Minibinder design against a Cyclonatronum alpha/beta hydrolase

The starting design was a 74-residue minibinder that laid its first strand alongside a strand of the target, an alpha/beta superfamily hydrolase from Cyclonatronum, and rested a helix against a neighbouring target helix. All structures and binding outcomes here were computed, and none came from an experiment.

Target sequence: MHVFFSHGKESGPNGLKIQQLRAELEKRGIGAESLDYTDTFDPAVRAARLIGRVRDFAAEHPDTPWLLVGSSMGGAVSLLAARELAEELRPSGIFLMAPAVFMPGYETEPLPDLRCPVSLIHGWQDEIIPPENAIRFAHHFQERLRLMLLPAGHTLNEVLPDVNRFFEIFLEDVSRSLR

Starting binder: MINPELLEEVLEGGATLYVFSDGGGYIKIEYNKDTKKYDAKAYDEDDEVTEEYEDLTFEEVLELMEEVFDESKR

The predicted pose of the binder on its target:
């Protein structure tokens, strides 16, 4: 397996959440790369970069499953990339942290046709992306979705151990789905 | 804040809800289409089942969620 991380609007490729999740992947021998989007705030440009990287990876490693992990804007970017790749290339899992779904300027609708485990974690006290957007997203995917709600704000920094625990559940779901 | 009717629709549609506490334990909540009620299992930080709930109404699910959130605010 190989993981593509997409950071949020004003963070970077080596943020605290990404570093923690990379450490979990390293323990499991799972490859990963974290894309650097710090040169642009445009989600369409960010998505195009991710798409290009996925295409290059799939061409070099056609038998290796790949996963998307995105935070805030990076969650929206991951969904935009998955939608564009659609019938050509499909992720084997998507893990979303407070994703910027249904927000003006992100163009996340229509949502992608996902056939993999989808996990979404969102803070109940998030004042940037309304928690109801996460529930609205969950309504679209239903039985494919694992939804985690917890008492936290938008960054999830105060609940990083719980984020890591949910990520472990997600990785087990993906492994099970590939068998 | 959260629309309970929308959450109810999501769970009835088959989504799995996880509610985590500060202690590292969590509650996994699922809708049972056969009984039209909710089943929940509480887990400790080692993923061992500590409590099981069967045949919950949606209102009882909301009460369980509120209990977990209140304890997490300590």
């Amino acid at each position: 397996m190989h993981v593509f991380f997409s950071h949020g609007k004003e963070s970077g490729p080596n943020g605290l959440k990404i570093q923690q999740l990379r450490a979990e992947l390293e323990k499991r021998g799972i490859g990963a790369e974290s894309l650097d989007y710090t040169d642009t705030f445009d989600p369409a440009v960010r998505a195009a970069r991710l798409i290009g990287r996925v295409r290059d990876f799939a061409a070099e490693h056609p038998d290796t499953p790949w996963l998307l992990v995105g935070s805030s804007m990076g969650g929206a970017v991951s969904l935009l990339a998955a939608r564009e790749l659609a019938e050509e290339l499909r992720p084997s899992g998507i893990f979303l942290m407070a994703p910027a779904v249904f927000m003006p300027g992100y163009e996340t609708e229509p949502l992608p046709d996902l056939r993999c485990p989808v996990s979404l974690i969102h803070g109940w006290q998030d004042e940037i992306i309304p928690p109801e957007n996460a529930i609205r997203f969950a309504h679209h995917f239903q039985e494919r979705l694992r939804l985690m709600l917890l008492p936290a704000g938008h960054t999830l920094n105060e609940v990083l151990p719980d984020v890591n625990r949910f990520f472990e559940i997600f990785l087990e779901d993906v492994s099970r789905s590939l068998r | 804040m959260i629309n309970p009717e929308l959450l109810e629709e999501v769970l009835e549609g088959g989504a799995t809800l996880y509610v985590f506490s500060d202690g590292g334990g969590y509650i996994k909540i699922e809708y049972n289409k056969d009984t039209k009620k909710y089943d929940a299992k509480a887990y400790d930080e080692d993923d061992e089942v500590t409590e099981e709930y069967e045949d919950l109404t949606f209102e009882e699910v909301l009460e369980l969620m509120e209990e977990v959130f209140d304890e997490s605010k300590r």

Binder Thr16 and Tyr18 made backbone hydrogen bonds along the target strand from Leu145 to Leu149. The binder's first helix covered target Ile135 to His139, its second reached target Trp124 and Pro151, and its Asp47 formed a salt bridge with target Arg165. Each mutant was made from the best design so far, the baseline, and compared with it.

1. The mutant I2F/S21T altered binder Ile2, a loop residue lying against target Trp124 and Ile135, and Ser21, a first-strand residue grazing target Asp162. Predicted binding was essentially unchanged, and neither change was kept. Phe2 also reached target Glu132, Thr21 made no lasting contact, and binder Phe20 picked up target Leu150. Together these shifts apparently offered little.

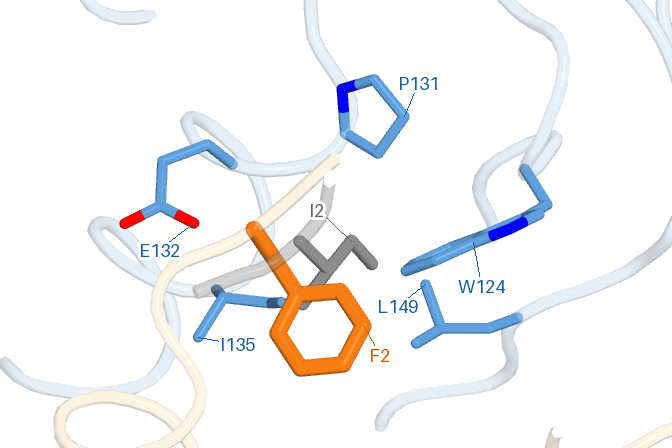
I2F near target Trp124, Glu132 and Ile135, with the old side chain in gray, the new one in orange and target residues in blue. Each close-up shows one of several predicted models, with close polar atoms joined by dashes; the description keeps to bonds found in a majority of the models.

2. D22K replaced binder Asp22, a loop residue with no consistent target contact. The change was predicted to improve binding and entered the baseline. Lys22 lay against target Pro151, whose ring suits the hydrocarbon stem of a lysine. Removing a negative charge in the vicinity of target Asp162 may also have helped.

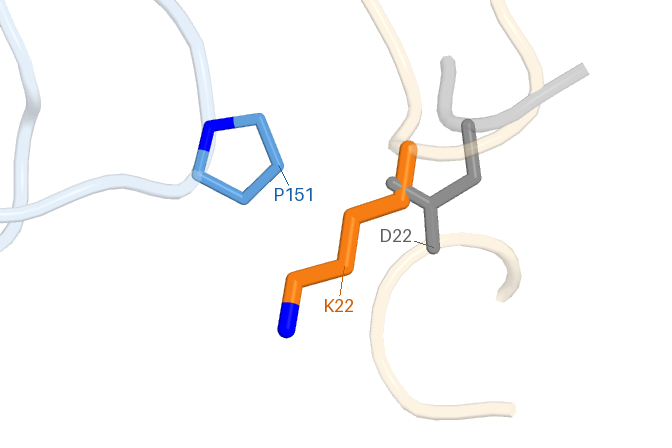
D22K beside target Pro151.

3. In L6F/D47E, binder Leu6 of the first helix had touched target Ile135, Arg136 and His139, while Asp47, in a loop, had paired with target Arg165. This mutant was far less likely to bind, by the model, and was dropped. It could not be placed reliably on the target. A rigid ring may have crowded the two helices, or the longer acid may have misaligned the salt bridge, but the changes were not tested separately.

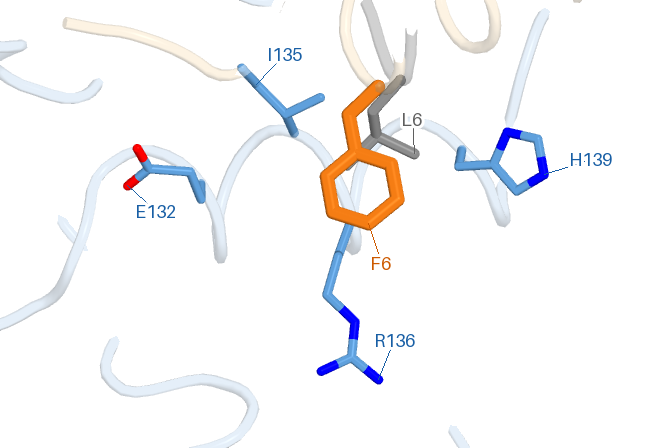
L6F with target Glu132, Ile135, Arg136 and His139.

4. G24S added a side chain at binder Gly24, in the second strand, which only brushed target Asp162. The prediction stayed about level, so the baseline kept glycine. Ser24 was just as marginal to Asp162, suggesting room for a small side chain but no useful partner for its hydroxyl.

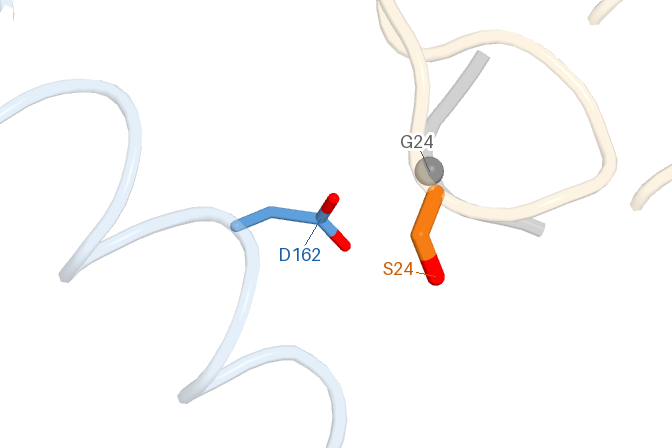
G24S near target Asp162.

5. I2V shortened binder Ile2, which in this baseline rested on target Ile135. Predicted binding was reduced, and Ile2 stayed. Val2 touched both Ile135 and target Trp124, so the contacts did not explain the loss.

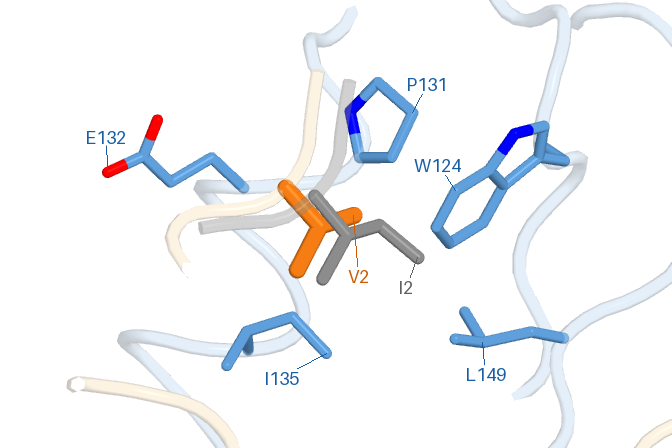
I2V among target Trp124, Glu132, Ile135 and Leu149.

6. Y18E/K28Q changed both of the binder's first two strands. Besides its backbone bonds to target Leu147 and Leu149, Tyr18 had hydrogen-bonded to target Arg146 and lain across Arg146, Met148 and Phe166. Lys28 had sat close to the like charge of Arg146. The pair was predicted to weaken binding severely and was discarded. No dependable bound arrangement emerged. Trading an aromatic ring for a charge over a largely nonpolar patch seemed the likelier cause, although Gln28 could not be cleared.

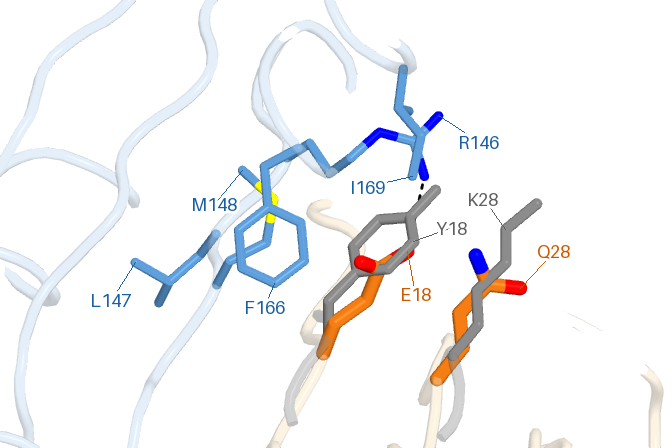
Y18E/K28Q with target Arg146, Leu147, Met148, Phe166 and Ile169.

7. V10A trimmed binder Val10, which faced target Ile135, Ala138 and His139 from the first helix. Predicted binding hardly moved, and the baseline stood. Ala10 kept Ala138 and His139 but no longer reached Ile135, and binder Ala15 lost target Leu145. Meanwhile binder Asp44 gained a backbone hydrogen bond to target Arg165, and binder Phe69 met target Leu150. The bulk of valine thus appeared dispensable.

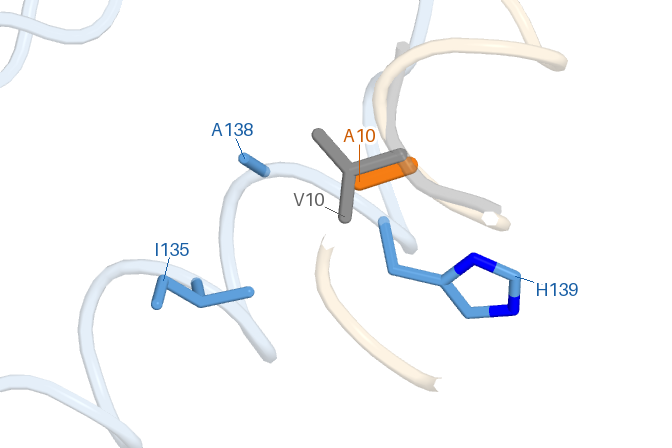
V10A facing target Ile135, Ala138 and His139.

8. V10A/A15V combined the same trimming of Val10 with a change at binder Ala15, a loop residue just before the first strand that touched target Leu145. The model rated this mutant more likely to bind, and both changes were carried forward. Val15 contacted target Ala138 and Gln142, while Ala10 touched only His139. Binder Glu45 gained a backbone hydrogen bond to target Arg165, though binder Leu6 and Glu9 lost their contacts with His139. Since V10A alone had been neutral, the gain pointed to Val15, perhaps filling space that the smaller Ala10 left near Ala138.

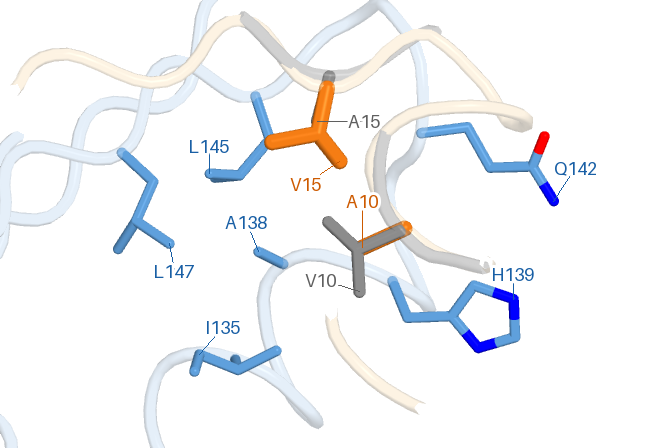
V10A/A15V with target Ile135, Ala138, His139, Gln142, Leu145 and Leu147.

9. E9A removed the acid of binder Glu9, in the first helix, which by then only skimmed target His139. Predicted binding was improved, making this the new baseline. Ala9 formed a backbone hydrogen bond to His139, and binder Asn3 settled against target Glu132. Alanine favors helices, and shedding a long, little-used side chain may have let the histidine approach the backbone.

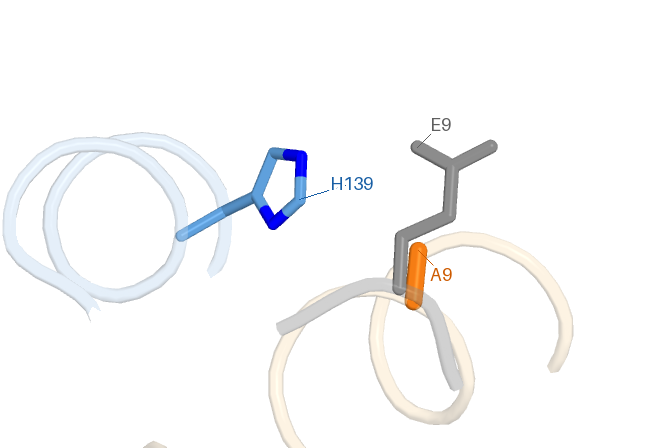
E9A next to target His139.

10. L17R put a charge at binder Leu17, which lay in the first strand against target Leu147 and Leu149. The change was predicted to impair binding greatly and was not retained. The model found no convincing placement for the binder. Arginine among these leucines would probably have been cut off from water, with no acid to balance it.

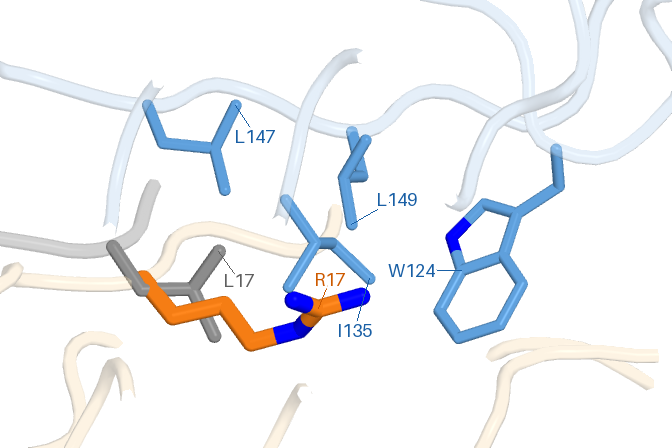
L17R with target Trp124, Ile135, Leu147 and Leu149.

11. A10L enlarged binder Ala10, the helix residue touching target His139. Predicted binding fell sharply, so Ala10 remained. The way this mutant sat on the target was left uncertain. Alanine and valine had both fitted here, so leucine was probably too large for the gap between the helices, especially with Val15 now nearby.

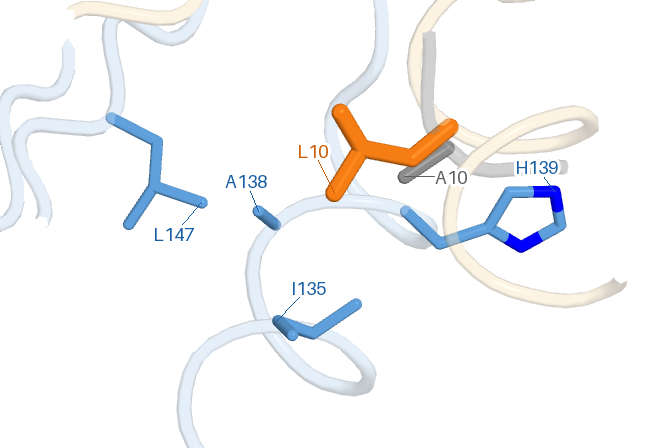
A10L facing target Ile135, Ala138, His139 and Leu147.

12. L7T altered binder Leu7, a first-helix residue in contact with target Ile135. The mutant was less likely to bind, by the model, and was set aside. Thr7 scarcely reached Ile135, and in the second helix binder Met65 lost target Trp124 and binder Phe69 lost target Pro151. Threonine is shorter, more polar and less suited to a helix, so it may have loosened the nonpolar cluster supporting both binder helices.

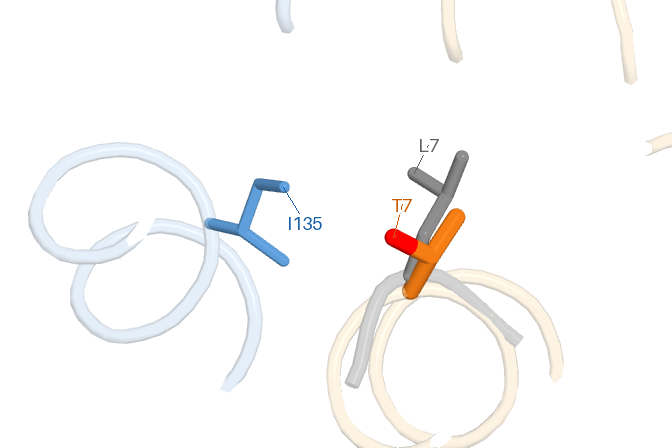
L7T beside target Ile135.

13. F20V replaced the ring of binder Phe20, in the first strand, which lay against target Leu150 and Asp162. This was predicted to strengthen binding by a large margin, and it became the baseline. Val20 made a backbone hydrogen bond with target Leu149 and nestled among Leu150, Pro151, Asp162 and Phe166. Target Trp124 gained binder Ser72 but lost binder Ile2 and Met65, and binder Tyr18 lost target Ile169. Valine favors strands, and its compact shape likely fitted this hollow better, letting the paired strands close further along their length.

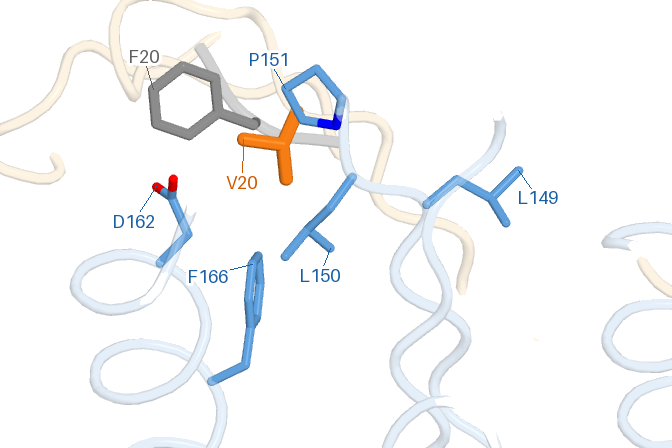
F20V with target Leu149, Leu150, Pro151, Asp162 and Phe166.

14. V15L/K28Y changed binder Val15, which touched target Ala138, Gln142 and Leu145, and Lys28, still near the positive charge of target Arg146. Predicted binding was reduced, and neither change was adopted. Leu15 exchanged Gln142 for target Leu147, while Tyr28 found no regular partner. Binder Thr16 gained Arg146, but binder Asn3 lost target Glu132 and binder Val20 lost target Asp162. The longer leucine may have nudged the binder out of position, although the loss could not be assigned to either change.

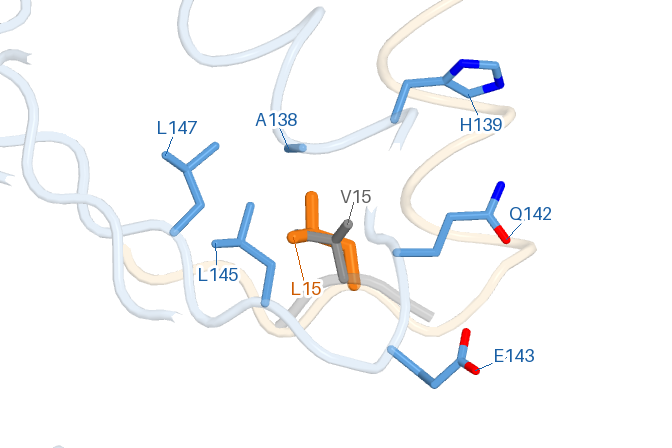
V15L with target Ala138, His139, Gln142, Glu143, Leu145 and Leu147.

15. L17F/V20F put two rings on the first strand, at binder Leu17, against target Leu147 and Leu149, and at Val20, among target Leu150, Pro151, Asp162 and Phe166. The model made this mutant much less likely to bind, and the baseline held. Phe17 touched the same leucines. Phe20 kept the backbone bond to Leu149 but traded Pro151 and Phe166 for Met148. Binder Leu7 also lost target Ile135, and binder Glu45 lost its bond to target Arg165. Undoing F20V could have accounted for much of the drop, leaving the effect of Phe17 unknown.

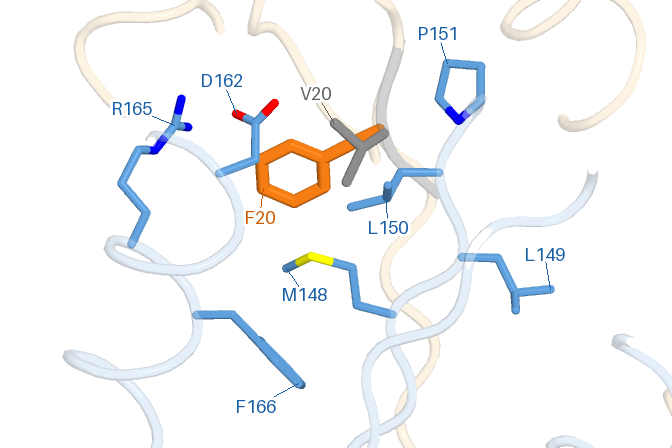
V20F with target Met148, Leu149, Leu150, Pro151, Asp162, Arg165 and Phe166.

The best design was mutant 13, carrying E9A/V10A/A15V/F20V/D22K. Its predicted binding was far better than that of the start, and its interface was modelled with confidence, although Lys22 no longer made a steady target contact.

Final binder: MINPELLEAALEGGVTLYVVSKGGGYIKIEYNKDTKKYDAKAYDEDDEVTEEYEDLTFEEVLELMEEVFDESKR

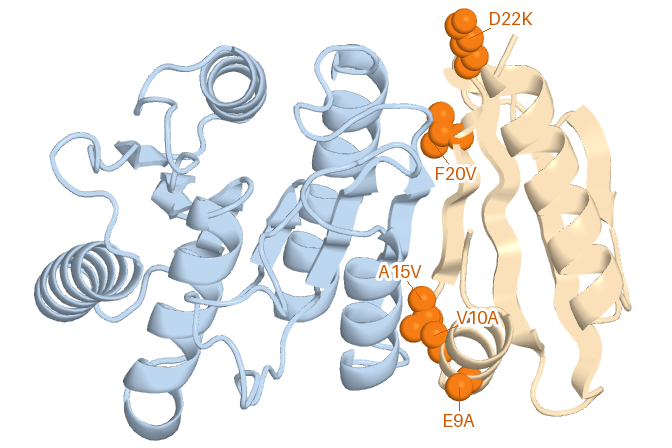
The final complex, with the target in pale blue, the binder in pale orange and side chains that differ from the start as orange spheres.

The predictions favored a binder strand paired with target Leu145 to Leu149 and fitted with closely sized nonpolar side chains. At binder position 20, valine suited the hollow by target Leu150, Pro151 and Phe166 much better than phenylalanine. Leu17 covered the target's strand leucines, Tyr18 spanned target Arg146, Met148 and Phe166, and Val15 filled the corner by target Ala138 and Gln142.

Against the target helix, the model favored Leu6 and Leu7 on Ile135, with small residues at binder positions 9 and 10 facing His139. At the edges, it preferred lysine to aspartate at 22, and the salt bridge from binder Asp47 to target Arg165 persisted. The predictions argued against arginine at 17, leucine at 10, a ring at 20, threonine at 7 and valine at 2. L6F/D47E, Y18E/K28Q and V15L/K28Y were disfavored as pairs, with their individual changes unresolved.